# A nanobody on the hydrophobic face of a HypC-family chaperone

A phenylalanine sits on a strand in the middle of this site, with a leucine and a methionine nearby and polar residues around the edge. The target is a HypC/HybG/HupF family hydrogenase formation chaperone, and the binder is a nanobody. Every structure and every effect on binding described here comes from computation, not experiment.

Target sequence: MCLAIPGKIVKIEGKTAEIDYSGEKRTANTSLIEVNKGDYVIVNAGFIMEKLNKEQAEQAIKEWENAGREDERNR

Starting nanobody: DVQLVESGGGLVNPGGSLRLSCAASGRDAIGDIMGWFRQAPGKEREFVVAINPDGLTKDAVSLEGRFTISRDNAKNTVYLQINSLRPEDTAVYYCASFKVDPDDFHGFGDEEIYWGQGTLVTVSS

Predicted structure:
């Protein structure tokens, strides 16, 4: 649903990364670009496609988290 | 099992435009996600733009819409239109094809990614 938002790589095992989305973890394929633990990334169709710099990723995550929490409370 | 050959690179002036082609052979790539990546000297390969089988495109956040992908399924070819070229766009541009696995709960297949050999774009300073 919100897989277009940035996530943070918390673990890499072979061709697979575990990516944290504000406490929710999902996996993605690491074969398209070089990535490291701690990188902020955008996933499309199960592949890590783009790295974002930390400032861009943190801003986007904060905006998404604020909008999501407000939506859930206000319904 | 798909082979990709990029073409159309060359030397261009800043502010110019260029269209790259990526011809697929060996099988059709109609069902694949097709993408463009680039690698500047001394830098890691980075994402530029991709198109899925339904025609939906996604471009890299940092590139501000200067890069447009299109697909011609009849020619088994994808194109990259590069506008407002800047010296920092100097790189080898790679086409990539990655298969969409319809049984996706296994996640990511082993060798589903195919790369072309690349075409060099040089933007003069």
């Amino acid at each position: 649903m919100c897989l277009a938002i940035p996530g943070k790589i918390v673990k890499i095992e072979g061709k697979t990364a575990e990516i944290d989305y504000s406490g929710e973890k999902r996996t993605a394929n690491t074969s398209l670009i070089e990535v490291n633990k701690g990188d902020y990334v955008i996933v499309n169709a199960g592949f890590i496609m783009e790295k974002l710099n930390k400032e861009q990723a943190e801003q986007a995550i904060k905006e998404w988290e604020n909008a999501g929490r407000e939506d859930e409370r206000n319904r | 099992d798909v082979q990709l050959v990029e073409s159309g690179g060359g030397l261009v002036n800043p502010g110019g435009s260029l269209r790259l082609s990526c011809a697929a052979s060996g099988r059709d790539a109609i069902g694949d996600i097709m993408g463009w990546f680039r690698q500047a000297p001394g830098k890691e390969r980075e994402f530029v733009v991709a198109i899925n089988p339904d025609g939906l495109t996604k471009d890299a956040v940092s590139l501000e819409g200067r890069f447009t992908i299109s697909r011609d399924n009849a020619k088994n070819t994808v194109y990259l239109q590069i506008n407002s070229l800047r010296p920092e766009d100097t790189a080898v541009y790679y086409c990539a094809s990655f298969k969409v696995d319809p049984d996706d709960f296994h996640g990511f297949g082993d060798e589903e990614i195919y790369w072309g050999q690349g075409t060099l774009v040089t933007v003069s300073s």

Numbering runs sequentially along each chain, without an antibody scheme. The central trio is target F47, L32 and M49. The binder's CDR3 loop lies against it, while binder framework residues reach target L32, I33, M49, E50 and K51.

Every swap is in the binder. Each trial is built on and compared with the reference, the best design so far, which begins as the starting nanobody.

## CDR3 and the patch around target L32

Trial 1 makes I33L/D110N/I113N. In the reference, I33 of CDR1 grazes target A45, D110 grazes target K15, and I113 rests on target S31, L32 and F47. Predicted binding is reduced, and the variant has no reliable pose. An amide at 113 may suit that greasy surface poorly, but the other two swaps could also be responsible.

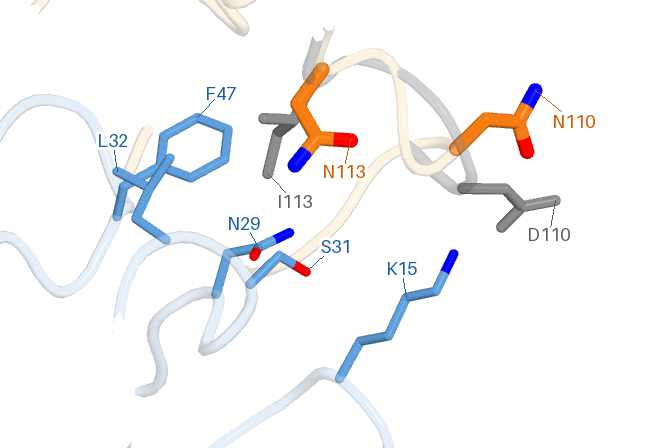
I113N and D110N overlaid on the reference pose near target K15, L32 and F47, with old side chains gray, new ones orange and target residues blue. Only one of the repeated predictions is pictured each time, with dashes for its possible hydrogen bonds; only those that persist from model to model count as bonds in the text.

Trial 2 tests F108L alone, replacing a CDR3 ring that lies across target T27, A28, N29 and G46. The swap is predicted to be harmless, and the reference stays. L108 packs against target F47 and makes a backbone hydrogen bond to target N29, while binder V100 gains contact with target A45. These contacts may make up for those of the ring.

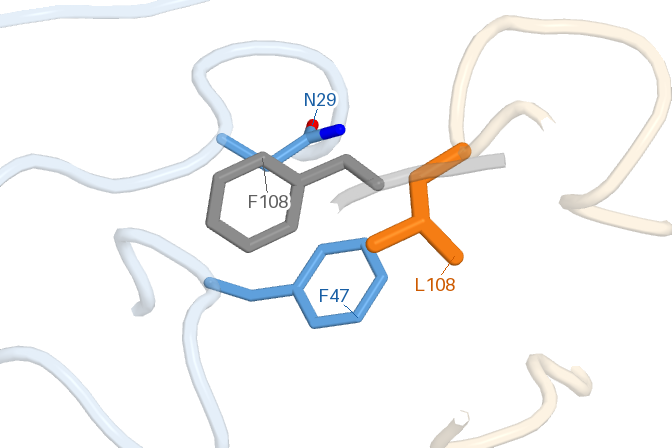
F108L beside target N29 and F47, with the old binder overlaid on the new pose.

Trial 3 combines I33P/K58G/I113F. I33 lightly touches target A45, K58 of CDR2 brushes target I42 and N44, and I113 covers target S31, L32 and F47. The variant is far inferior by the score, with no trustworthy pose. A ring may crowd position 113, or proline and glycine may disturb the binder's backbone.

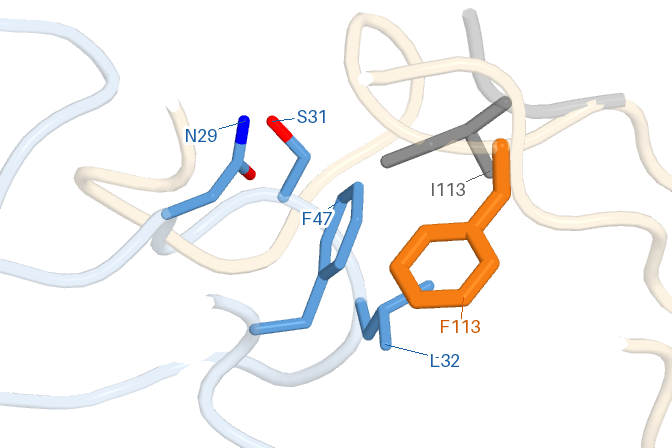
I113F overlaid on the reference pose near target S31, L32 and F47.

Trial 4 makes F108L/G109I/I113V. F108 spans target T27 to N29 and G46, G109 just reaches target N29, and I113 sits on target S31, L32 and F47. Predicted binding is essentially unchanged. L108 only skims target A28 and G46, and I109 finds no lasting partner. V113 still holds target L32 and F47, which may be all this position needs to do.

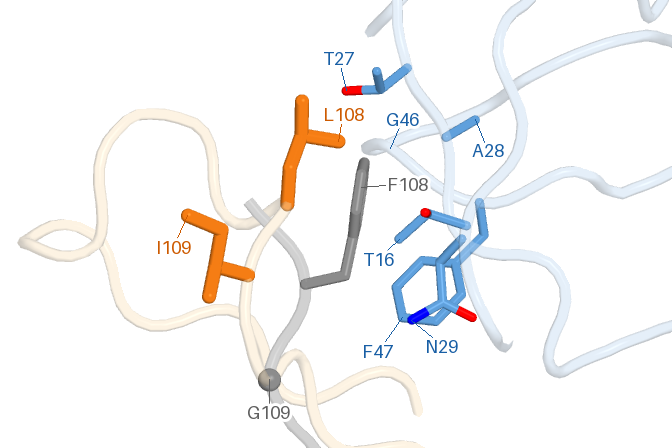
F108L and G109I near target A28, N29 and G46.

Trial 5 is the single swap F98D, at a CDR3 residue that contacts target L32, F47 and M49 together. It is predicted to be very harmful, and no dependable pose remains. The likely reason is that a carboxylate gives up the ring's packing and must shed its water against a surface that offers no compensating charge.

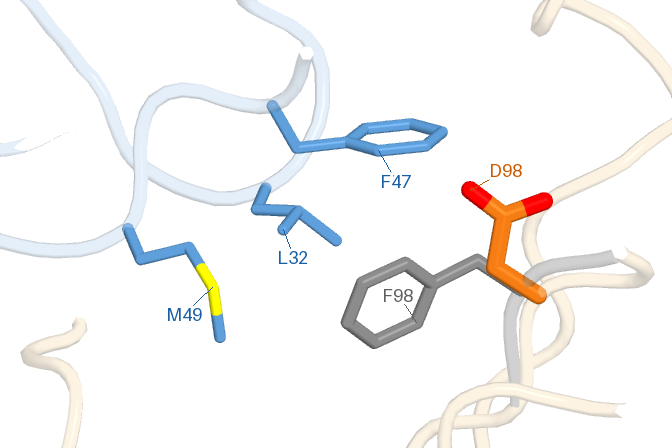
F98D overlaid on the reference pose against target L32, F47 and M49.

Trial 6 tries F108Y/D110Q/I113V. F108 lies on target T27 to N29 and G46, D110 brushes target K15, and I113 meets target S31, L32 and F47. The set is predicted to be harmless but brings no gain. Neither Y108 nor Q110 keeps a stable contact, whereas V113 stays on target L32 and F47. The original ring's packing at 108 therefore looks dispensable.

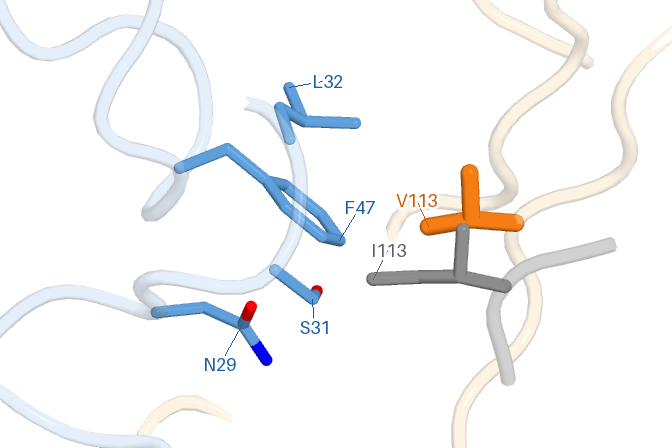
I113V beside target S31, L32 and F47.

## CDR2 and the strand carrying target N44

Trial 7 makes N52D/K58M/G109E. N52 of CDR2 has no regular target contact, K58 grazes target I42 and N44, and G109 grazes target N29. Predicted binding is improved, and this variant becomes the reference. M58 packs against target N44, E109 lightly touches target K15, and D52 remains out of contact. An uncharged chain at 58 may settle better on the strand, and an acid may suit the nearby lysine, but neither effect is isolated.

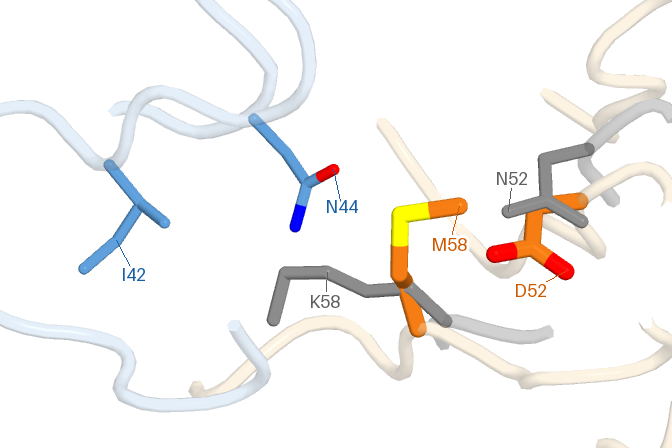
K58M and N52D near target I42 and N44.

Trial 8 applies M58K/V100L/H106S. M58 rests on target N44; in CDR3, V100 rests on target A45, and H106 packs against and hydrogen-bonds to target T27. The result is inferior by the score. K58 still packs on target N44, but L100 only brushes target A45 and F47, and S106 skims target T27 to N29 without the hydrogen bond. Looser CDR3 contacts could explain the drop as readily as the restored lysine.

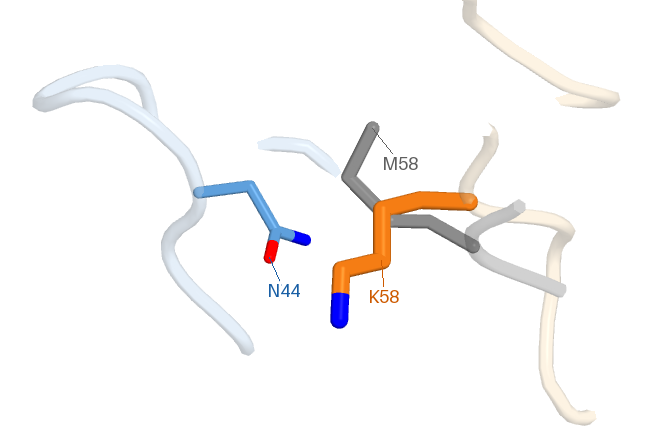
M58K beside target N44.

Trial 9 shrinks three side chains with M58V/F98V/F108A. M58 contacts target N44, F98 contacts target L32, F47 and M49, and F108 now contacts target N29 and G46. Together the swaps are predicted to be harmful. V98 keeps only target F47, V58 and A108 hardly reach target N44 and N29 respectively, and binder S62 loses its hydrogen bond to target E50. The shorter side chains probably leave the interface underfilled.

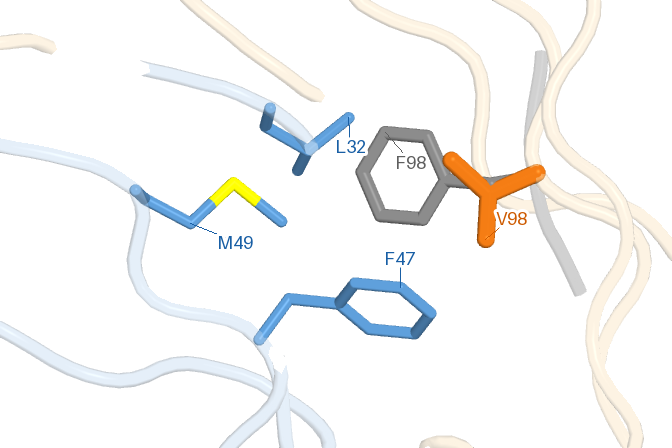
F98V facing target L32, F47 and M49.

Trial 10 makes L56N/D104E/I113V. L56 of CDR2 has no consistent target contact, D104 of CDR3 grazes target A45 and G46, and I113 lies on target L32 and F47. Predicted binding is about the same, so the reference is kept. N56 and E104 make no steady contact, and V113 retains both partners, again suggesting that valine is enough here.

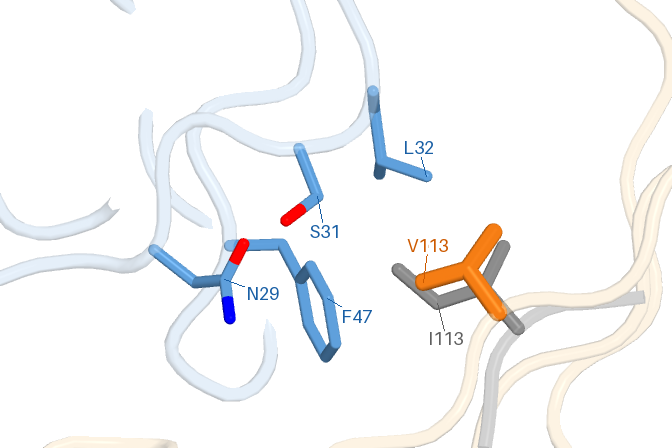
I113V next to target L32 and F47.

## The central patch and its polar rim

Trial 11 introduces D59E/F98E/D104W. D59 of CDR2 lightly touches target E50, F98 sits on target L32, F47 and M49, and D104 brushes target A45 and G46. Predicted binding is sharply reduced, and the model cannot place the binder with confidence. An acid at 98 could account for this, as in trial 5, although the bulky tryptophan may contribute.

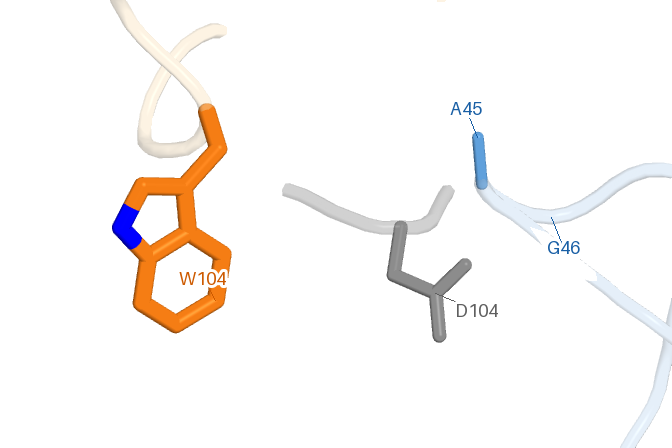
D104W overlaid on the reference pose near target A45 and G46.

Trial 12 makes L56A/F98N/E111T. F98 covers target L32, F47 and M49, while L56 and E111 lack steady contacts; the starting design's salt bridge from E111 to target K15 is absent in this reference. The variant is far inferior by the score and has no reliable pose. Asparagine at 98 is the main suspect, which would mean that even an uncharged polar group suits the patch poorly.

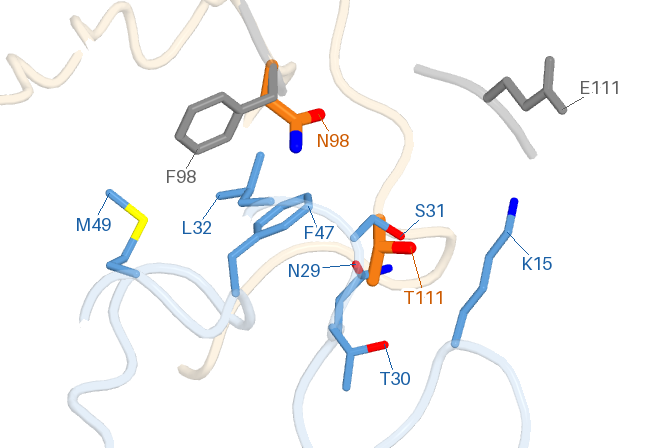
F98N and E111T overlaid on the reference pose near target K15, L32, F47 and M49.

Trial 13 reverses one CDR3 charge with E111K, where the glutamate has no lasting target partner. This swap is predicted to be harmful. K111 has no partner either, so direct contacts do not explain the result. Longer-range repulsion from target K15 is one possibility in this arrangement of the loop.

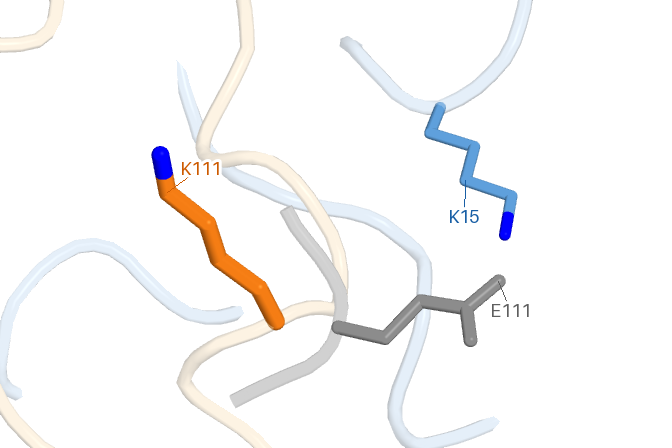
E111K near target K15.

Trial 14 combines F98M/V100I/F108P. F98 packs against target L32, F47 and M49, V100 against target A45, and F108 against target N29 and G46. The variant is superior by the score and becomes the new reference. M98 keeps all three central partners, I100 has no stable contact, and the backbone of P108 hydrogen-bonds to target N29. Flexible methionine may mould to the patch while proline stiffens the loop, but the credit belongs to the set.

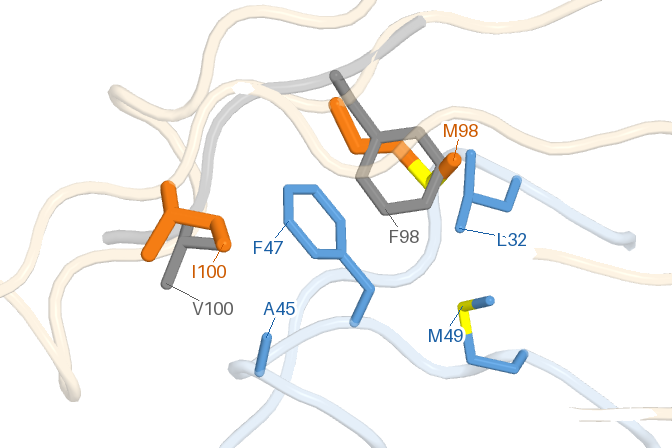
F98M and V100I near target L32, A45, F47 and M49.

Trial 15 tests D59K alone, at an aspartate that just brushes target E50. Predicted binding is reduced. K59 also only brushes target E50, so the opposite charges form no salt bridge. The contacts leave the loss unexplained; the aspartate may matter to the binder's own structure.

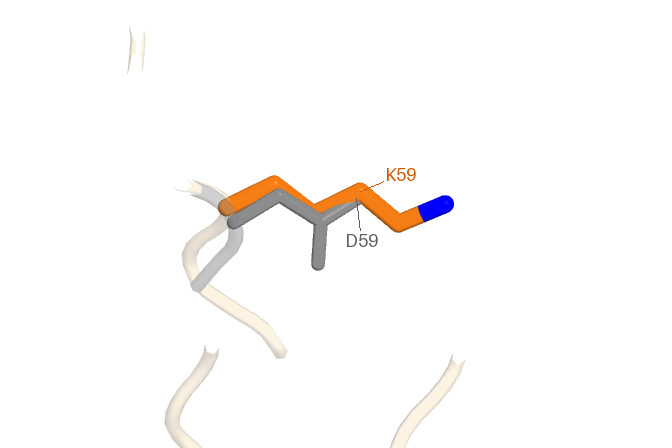
D59K, with no target residue close enough to be drawn.

Trial 16 makes I33L/D59Y/I113Y. I33 now rests on target M1, D59 grazes target E50, and I113 lies on target S31, L32 and F47. The combination is predicted to be very harmful, leaving no credible pose. Tyrosine may be too large at 113. However, every trial with a polar or aromatic residue there also changes I33, so the two positions cannot be judged separately.

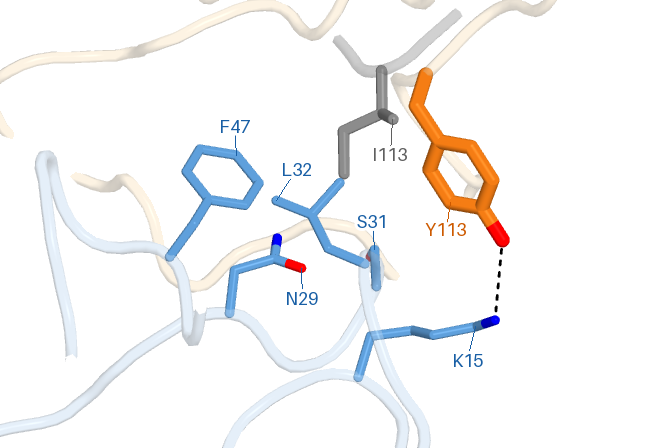
I113Y overlaid on the reference pose near target S31, L32 and F47.

Trial 17 applies T57N/D59E/E109R. T57 of CDR2 skims target M1, D59 skims target E50, and E109 has no steady contact in this reference. By the score, the variant is inferior. N57 loses touch with the target, E59 still grazes target E50, R109 grazes target N29, and binder S62 loses its hydrogen bond to target E50. That lost bond, or an arginine near target K15, may be the cost.

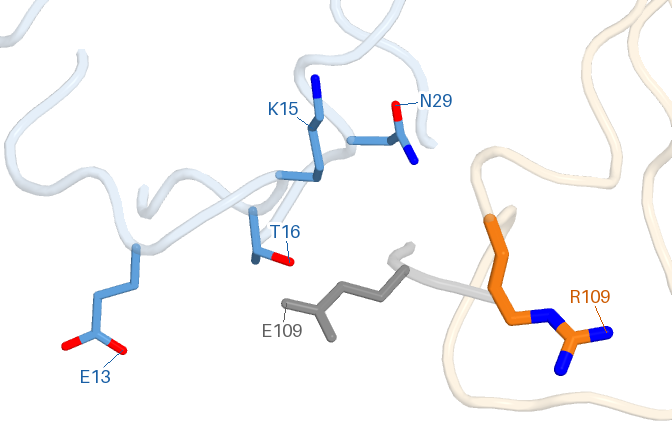
E109R near target E13, K15, T16 and N29.

Trial 18 returns to E111K, this time in a reference where E111 packs against target F47. Predicted binding is improved, and the swap is carried forward. K111 packs on target N29 and F47, and binder P108 gains contact with target T27. The swaps from trial 14 appear to have repositioned this residue, so that lysine's long hydrocarbon stem now has a surface to lie on, which it lacked in trial 13.

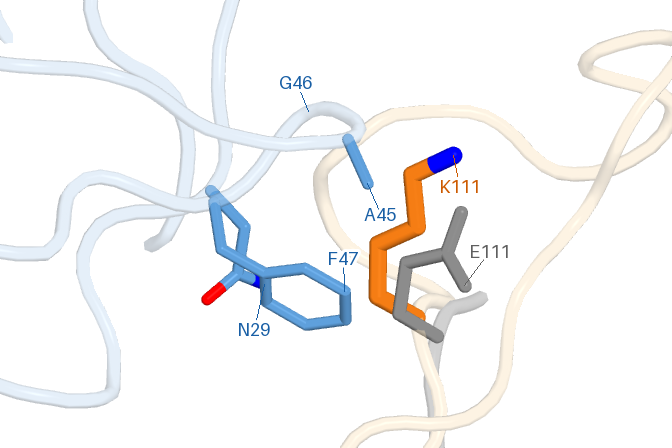
E111K beside target N29 and F47.

## What this target wants from a binder

The best design overall comes from trial 18 and carries N52D/K58M/F98M/V100I/F108P/G109E/E111K. It is far superior to the start by the score, although its predicted interface is only moderately confident.

Final nanobody: DVQLVESGGGLVNPGGSLRLSCAASGRDAIGDIMGWFRQAPGKEREFVVAIDPDGLTMDAVSLEGRFTISRDNAKNTVYLQINSLRPEDTAVYYCASMKIDPDDFHGPEDKEIYWGQGTLVTVSS

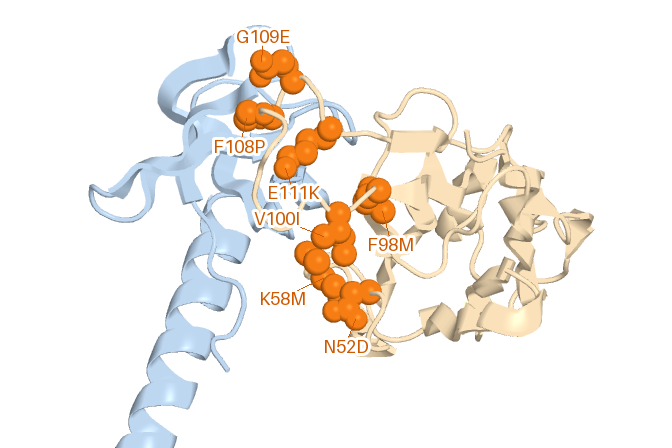
The whole final complex, with the target pale blue, the binder pale orange and side chains that differ from the start as orange spheres.

The predictions favor hydrophobic cover over target L32, F47 and M49. Binder position 98 does best with a side chain long enough to reach all three, such as methionine or phenylalanine. Position 113 accommodates isoleucine or valine. Binder framework residues F37 and W115 add packing on target L32, and the binder's own F47 lies on target M49 and E50.

Around that centre, the favored design puts methionine at 58 against target I42, N44 and M49, proline at 108 along target T27 to N29, and glutamate at 109, hydrogen-bonded to target T16. Lysine at 111 is favored only in the loop that carries M98, I100 and P108. The framework's polar links, never swapped here, run from binder R45 to the backbone of target S31 and L32, from binder V61 and S62 to target E50, and from binder E44 to target K51.

The predictions argue most strongly against an acid at 98, and probably against any small or polar residue there. They also disfavor lysine in place of binder D59 and, less certainly, polar or aromatic residues at 113 and changes to binder I33.